Editing a helical minibinder against a wheat glutaredoxin-like protein

The surface this binder covers on its target, a glutaredoxin-like protein from wheat (Triticum), is a mix of loops and helices. One loop presents a tyrosine and a glutamate, another carries arginines, leucines and a serine, and the helix after it adds lysines. The binder is 82 residues long and meets this surface with two helices.

Target sequence: MAAALSALLPRAAAVRMVAPRARPAAAAASRLLCAAAAGEASSSPAAPRRLVLYTKPGCCLCDGLKEKLHAAVLLAGTPYSLASLELQERDITTNPEWERLYQYEIPVLAKVLPDGTEEILPRLSPRLTVELIQKKVSSVFDQ

Starting binder: SEQIRRIEAALRRYAETIRMLRIILRVYRERREAAERAGQHHHHTQQQQQDAEQEEESRLLLEDSMMNYAHLQMHLARARAQ

Modelled complex:
């Protein structure tokens, strides 16, 4: 449901605003981590953030989105860093099940959940700016 | 016939997407016009800036979806001619 991208997310935002996490200690720790900025060491292992992009050779929208996603992973100096993101491209012609599922929908972007299942994400136009794509992708993992 | 059913299902999904994007774009246009009637200039609020981003994103998605829909209609016609 691509229409849910822009108008229907207020429930997710309202849930975060209505039920703020009790994280005042996290705010203080964040200041300390900035002061010790010699390394971005997390004291607990976080699950890797994984995206999969389903593509096919000769798909111009796929090529454009892939280029924008790679650029978004590299873009620094924004609040939407994706430096730790694992982006994997999957050519649907190499797997009959992927071709069956996605051949008329590509490019298809999916978030890989910790249990290995995939959540199909709302579509992104490759004509969006790199920073806006970075912002949209970053928000998928802020849930 | 399996191919045809899959193309038809994709066309239905794109048609629904196009329908919803047109509704969303109408909402953003009406908000923008209401702000202009109230004397708002130059997108001075955070809400107006966020609305402009969402409107542009929705417009680009609508254009992409209409292009894909047209390509799939031609693909369907070719599949039916076999």
């Amino acid at each position: 449901m691509a229409a849910a991208l822009s108008a229907l997310l207020p429930r997710a935002a309202a849930v975060r605003m209505v039920a703020p996490r009790a994280r005042p200690a996290a705010a203080a720790a964040s200041r300390l981590l900035c002061a010790a900025a010699a390394g971005e060491a997390s004291s607990s292992p976080a699950a890797p953030r994984r995206l999969v992009l389903y593509t096919k050779p000769g798909c111009c929208l796929c090529d454009g989105l892939k280029e924008k996603l790679h650029a978004a992973v590299l873009l620094a100096g924004t609040p939407y860093s994706l430096a730790s993101l694992e982006l994997q491209e999957r050519d649907i012609t190499t797997n009959p099940e992927w071709e069956r599922l996605y051949q008329y929908e590509i490019p298809v972007l999916a978030k890989v959940l910790p249990d290995g299942t995939e959540e199909i994400l709302p579509r992104l136009s490759p004509r969006l700016t790199v920073e806006l794509i970075q912002k949209k992708v970053s928000s998928v993992f802020d849930q | 016939s399996e191919q045809i059913r899959r193309i038809e299902a994709a066309l239905r999904r794109y048609a629904e997407t196009i329908r919803m994007l047109r509704i969303i774009l109408r909402v953003y246009r009406e908000r923008r016009e209401a702000a202009e009637r109230a004397g708002q200039h130059h997108h001075h609020t955070q809400q107006q800036q966020q609305d402009a981003e969402q409107e542009e994103e929705s417009r680009l998605l609508l254009e992409d979806s209409m292009m894909n829909y047209a390509h799939l209609q031609m693909h369907l016609a070719r599949a039916r001619a076999q």

Every structure and binding change here is computed by a model, and none is measured. Each mutant is made from, and compared with, the best design so far, which I call the incumbent.

The first mutant combines R13Y, T17G and D64S. On binder helix 1, R13 forms a salt bridge with target E105 and T17 has no steady partner. On helix 2, D64 hydrogen-bonds to target S125 and pairs with target R127. Predicted affinity is much lower. The model cannot place this mutant reliably, so there are no new contacts to read. Losing salt bridges on both helices is a plausible cause, and glycine may also loosen helix 1.

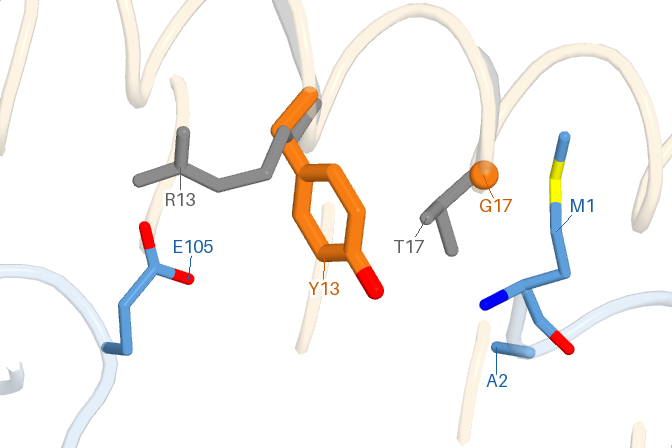
R13Y and T17G laid onto the earlier design's pose, with old side chains gray, new ones orange and target M1, A2 and E105 blue. In every panel, a dashed line is a polar contact in that particular model; only those that persist from model to model count as bonds in the text.

Q3K changes a helix 1 glutamine that only grazes target Y104. Predicted affinity is about the same, and the edit is not kept. The lysine grazes Y104 too, while the binder shifts and its L60 meets target L128. Position 3 seems too peripheral for this swap to matter.

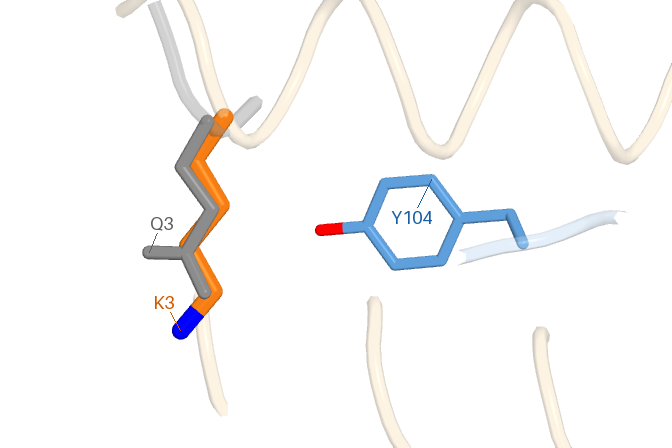
Q3K beside target Y104.

A10K and R13N alter helix 1 where A10 lightly touches target Y104 and E105, and R13 pairs with E105. This mutant is predicted to bind far worse. Its placement is uncertain, but asparagine cannot replace the salt bridge, and lysine may crowd a spot that accommodates alanine.

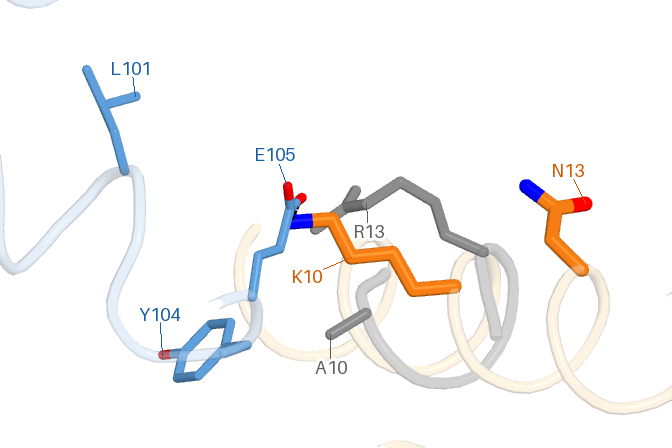
R13N and A10K with target L101, Y104 and E105.

L61M and H75S are on helix 2, where binder L61 rests against target R123 and L124, and H75 against target Y104. The modelled interaction gets weaker, and no dependable binding geometry emerges. Methionine is more flexible than leucine and serine much smaller than histidine, so either could loosen the fit.

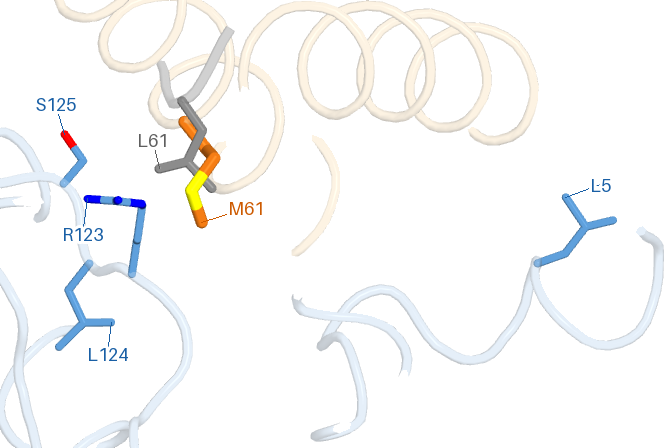
Binder L61M with target L5, R123, L124 and S125.

Q3F and S58I put hydrophobic side chains in place of Q3, at the edge of target Y104, and helix 2's S58, which has no steady contact. Predicted affinity decreases sharply. The model finds no convincing arrangement, and the old contacts do not explain the loss.

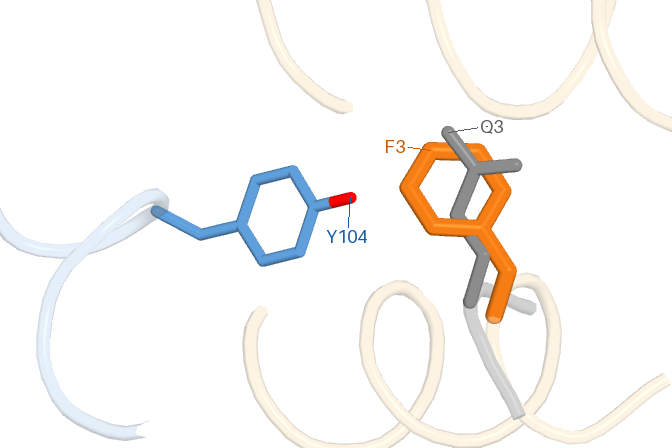
Q3F laid onto the earlier design's pose, near target Y104.

R6K comes with L61I. Binder R6, on helix 1, lies against target Y104 and R100, close to the latter's like charge, while binder L61 contacts target R123 and L124. The pair is predicted to impair binding, and the pose is unresolved. Lysine would preserve any repulsion, and isoleucine may fit the leucine's site poorly.

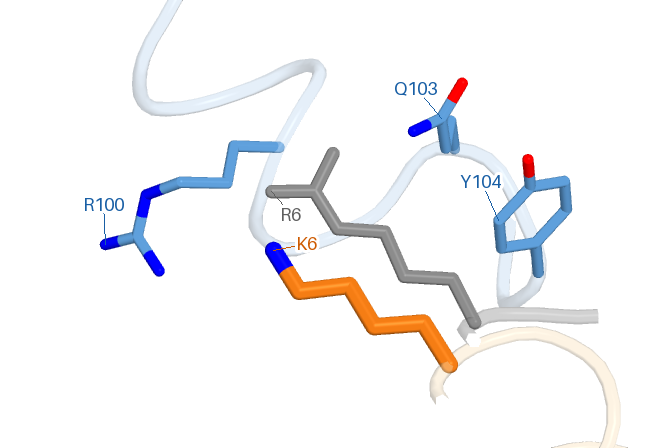
R6K with target R100, Q103 and Y104.

R6Y replaces the same arginine, this time alongside Q54H, at a helix 2 residue that skims target S6 and K136. Predicted affinity is lower. Without a trustworthy pose, I cannot tell whether the bulky tyrosine, the histidine or both are responsible.

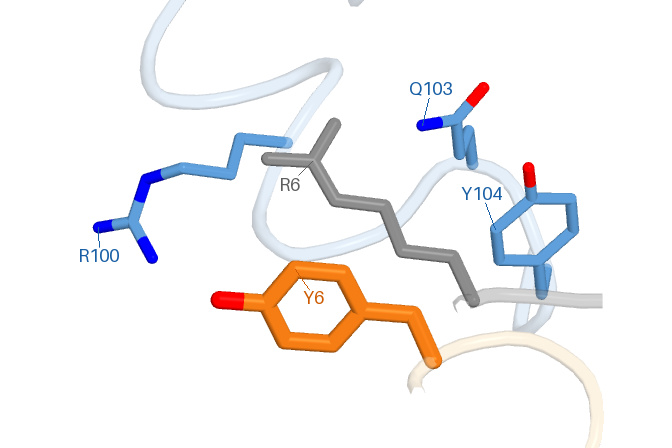
R6Y with target R100, Q103 and Y104.

R6Q changes that arginine beside target R100 and Y104 on its own. It is predicted to improve binding, and this mutant replaces the starting design as the incumbent. Q6 still lies against Y104 but no longer against R100. The binder shifts, bringing its L60 onto target L128 and its D64 onto target L61. The likely benefit is relief of charge repulsion by a modestly sized, helix-friendly residue. Tyrosine also removes the charge, but is bulkier and is tested only with a second edit.

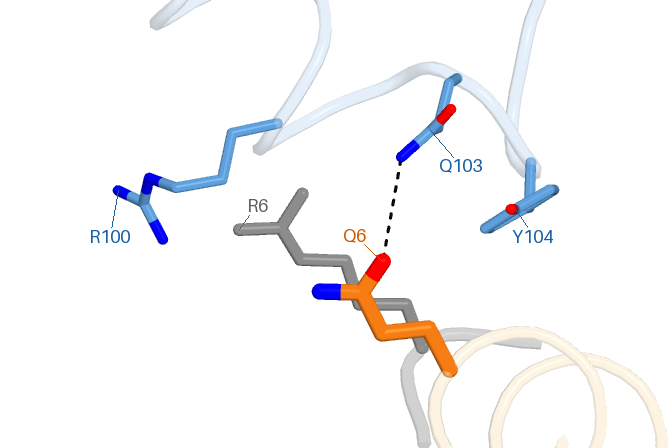
R6Q with target R100, Q103 and Y104.

L60I alters a helix 2 leucine that lies against target R127 and L128 and makes a backbone hydrogen bond to R127. The modelled interaction gets much weaker, and the binder has no reliable placement. Isoleucine's particular shape may be awkward here, though the contacts do not account for so large an effect.

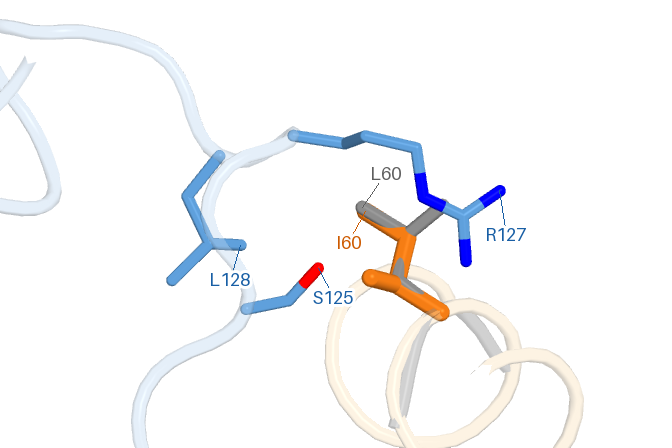
L60I laid onto the earlier design's pose, with target S125, R127 and L128.

T17N and N68M change residues with only glancing contacts: T17 with target L8, and N68, on helix 2, with target L61 and R123. Predicted affinity is much higher, and both edits join R6Q in the incumbent. M68 settles against target L61, while N17 just brushes target V15, R16 and V18. In the shifted pose, binder Y28 and R31 also reach target L9. Giving a target leucine a hydrophobic partner is an appealing explanation, but neither edit is tested alone.

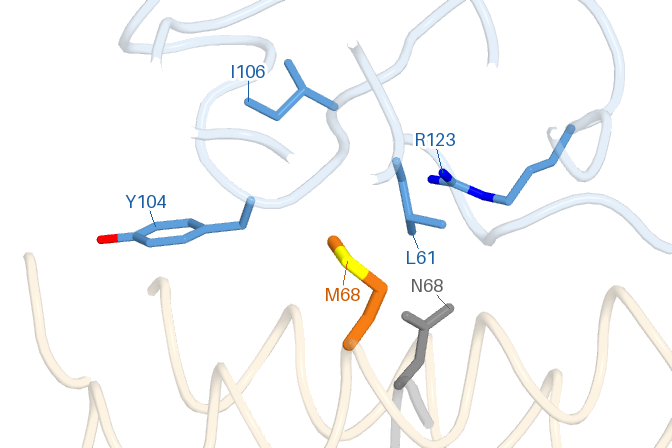
N68M with target L61, Y104, I106 and R123.

L60F puts an aromatic ring in place of the leucine against target R127 and L128. Predicted affinity is essentially unchanged, so the incumbent stays. F60 covers the same residues without the backbone hydrogen bond, suggesting a roughly even trade.

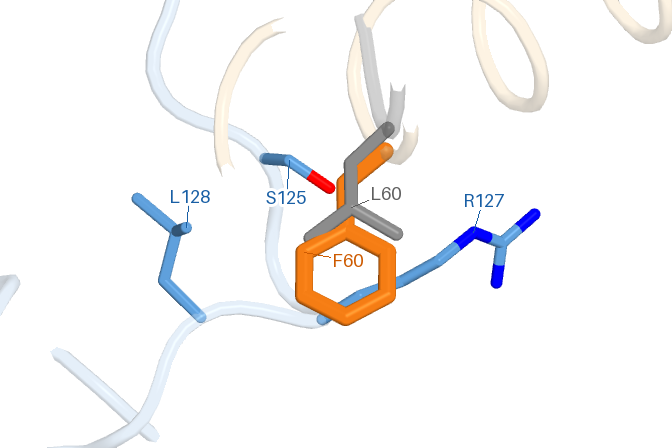
L60F with target S125, R127 and L128.

Q3E, R13H and E53L come together. Q3 grazes target Y104, R13 pairs with target E105, and E53 on helix 2 touches target L132 and forms a salt bridge with target K135. This mutant is predicted to bind much worse. E3 remains peripheral, H13 only brushes target R21 and E105, and L53 has no steady partner. The binder moves, losing the contacts of its A10 and Y14 with target Y104 and of its Y28 with target L9. The missing salt bridges are the likeliest cause.

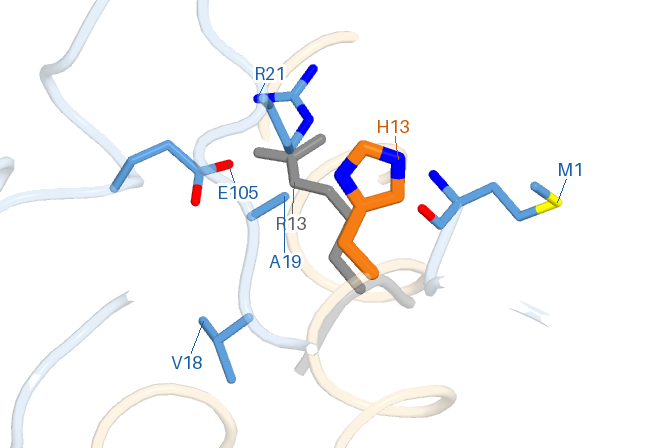
R13H with target M1, V18, A19, R21 and E105.

Y14W is combined with L60F and E63L. On helix 1, Y14 hydrogen-bonds to the backbone of target Y104. On helix 2, L60 contacts target R127 and L128, and E63 lies along R127 in a salt bridge. Predicted affinity increases, and all three edits enter the incumbent. W14 keeps the hydrogen bond and also reaches target R123, F60 behaves as before, and L63 stays against R127 without the charge pairing. Binder R31 trades target L9 for L5. Since L60F alone is neutral, the gain may come from the larger ring at 14 or from leucine against the arginine's aliphatic stem, but their shares cannot be separated.

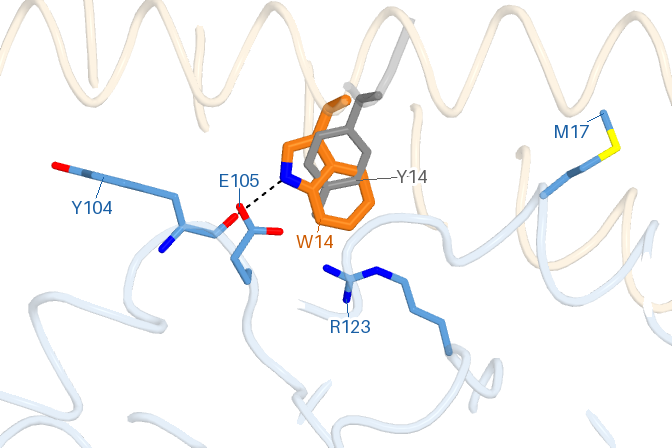
Y14W with target M17, Y104, E105 and R123.

D64E and L72M are both on helix 2. D64 touches target L61, hydrogen-bonds to target S125 and pairs with target R127, while L72 rests on target Y104. Predicted affinity is far lower. Both new residues keep those interactions, yet binder Q6, R31 and L63 lose their respective contacts with target Y104, L5 and R127. Perhaps the longer side chains fit locally at the expense of packing elsewhere.

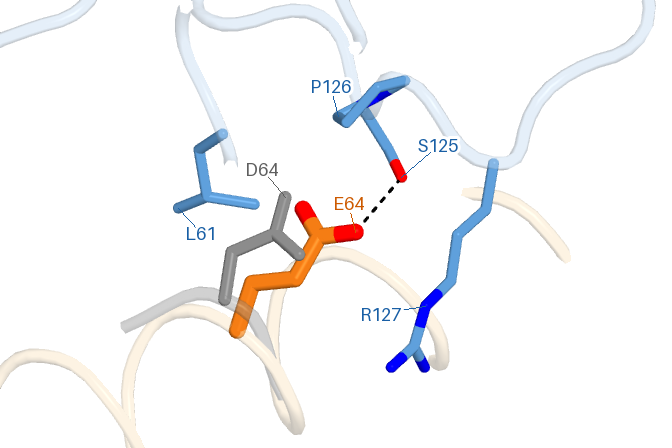
D64E with target L61, S125, P126 and R127.

E57F, F60E and L61D rework the middle of helix 2. E57 contacts target L128 and forms a salt bridge with target K136, F60 covers target R127 and L128, and binder L61 now lies against target R123 and S125. Together they are predicted to impair binding. F57 touches target L124, L128, L132 and K136 without the salt bridge, E60 gains a salt bridge and backbone hydrogen bond to R127, and D61 retains only R123. The pose shifts, adding contacts for binder E53 and E56 but detaching Q6, Y28 and R31. The gains on helix 2 apparently do not repay the losses.

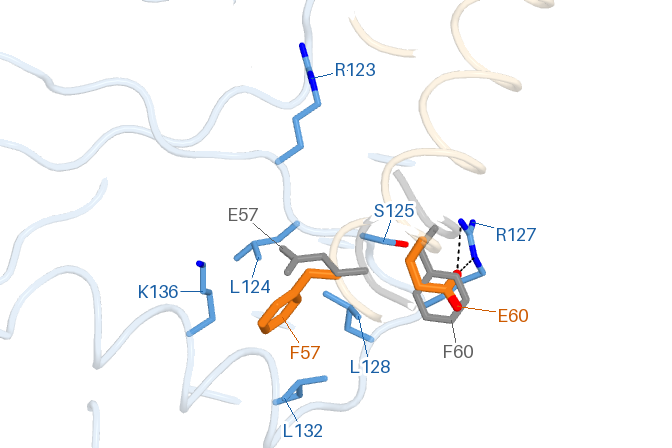
E57F and F60E with target R123, L124, S125, R127, L128, L132 and K136.

Q54E and F60T replace a glutamine now lying against target R11 and the ring over target R127 and L128. Predicted affinity holds about level, and neither edit is kept. T60 touches the same residues, E54 has no steady partner, and a shift costs binder Y28, R31 and E57 some packing. Threonine is beta-branched like isoleucine, so branching alone is unlikely to explain the L60I result.

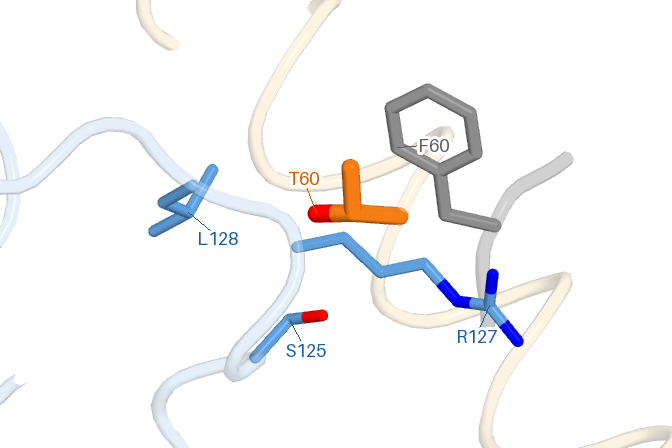
F60T with target S125, R127 and L128.

The best design overall carries R6Q, Y14W, T17N, L60F, E63L and N68M. It is predicted to bind far better than the starting design, and its interface is modelled with confidence.

Final binder: SEQIRQIEAALRRWAENIRMLRIILRVYRERREAAERAGQHHHHTQQQQQDAEQEEESRFLLLDSMMMYAHLQMHLARARAQ

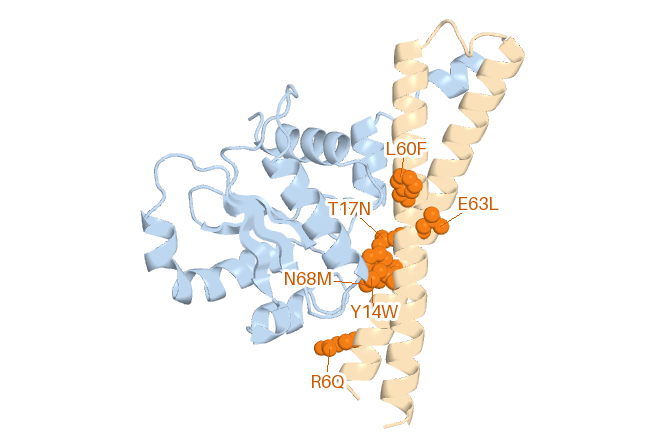
The whole final complex, with the target pale blue, the binder pale orange and side chains that differ from the start as orange spheres.

For this target, the predictions favor surrounding its Y104 with uncharged binder side chains: Q6, I7, a small A10 and L72, plus an aromatic residue at 14 that can hydrogen-bond to its backbone. They favor hydrophobic cover for target L61, supplied by binder M67 and M68, and for target L9, supplied by binder V27 and Y28. They also favor matched charges, with binder R13 at target E105, E53 at K135, E57 at K136, and D64 at R127 and the neighboring S125. Every mutant that alters one of these four is predicted to bind worse, although always with other edits present. The salt bridge from binder position 63 appears dispensable.

On the binder, the predictions argue against a positive charge at 6 facing target R100, against isoleucine at 60, where leucine, phenylalanine and threonine are tolerated, and more tentatively against replacing leucine at 61. They also disfavor edits that keep or add local contacts while pulling helix 1 away from its partners, however conservative those edits look in the sequence.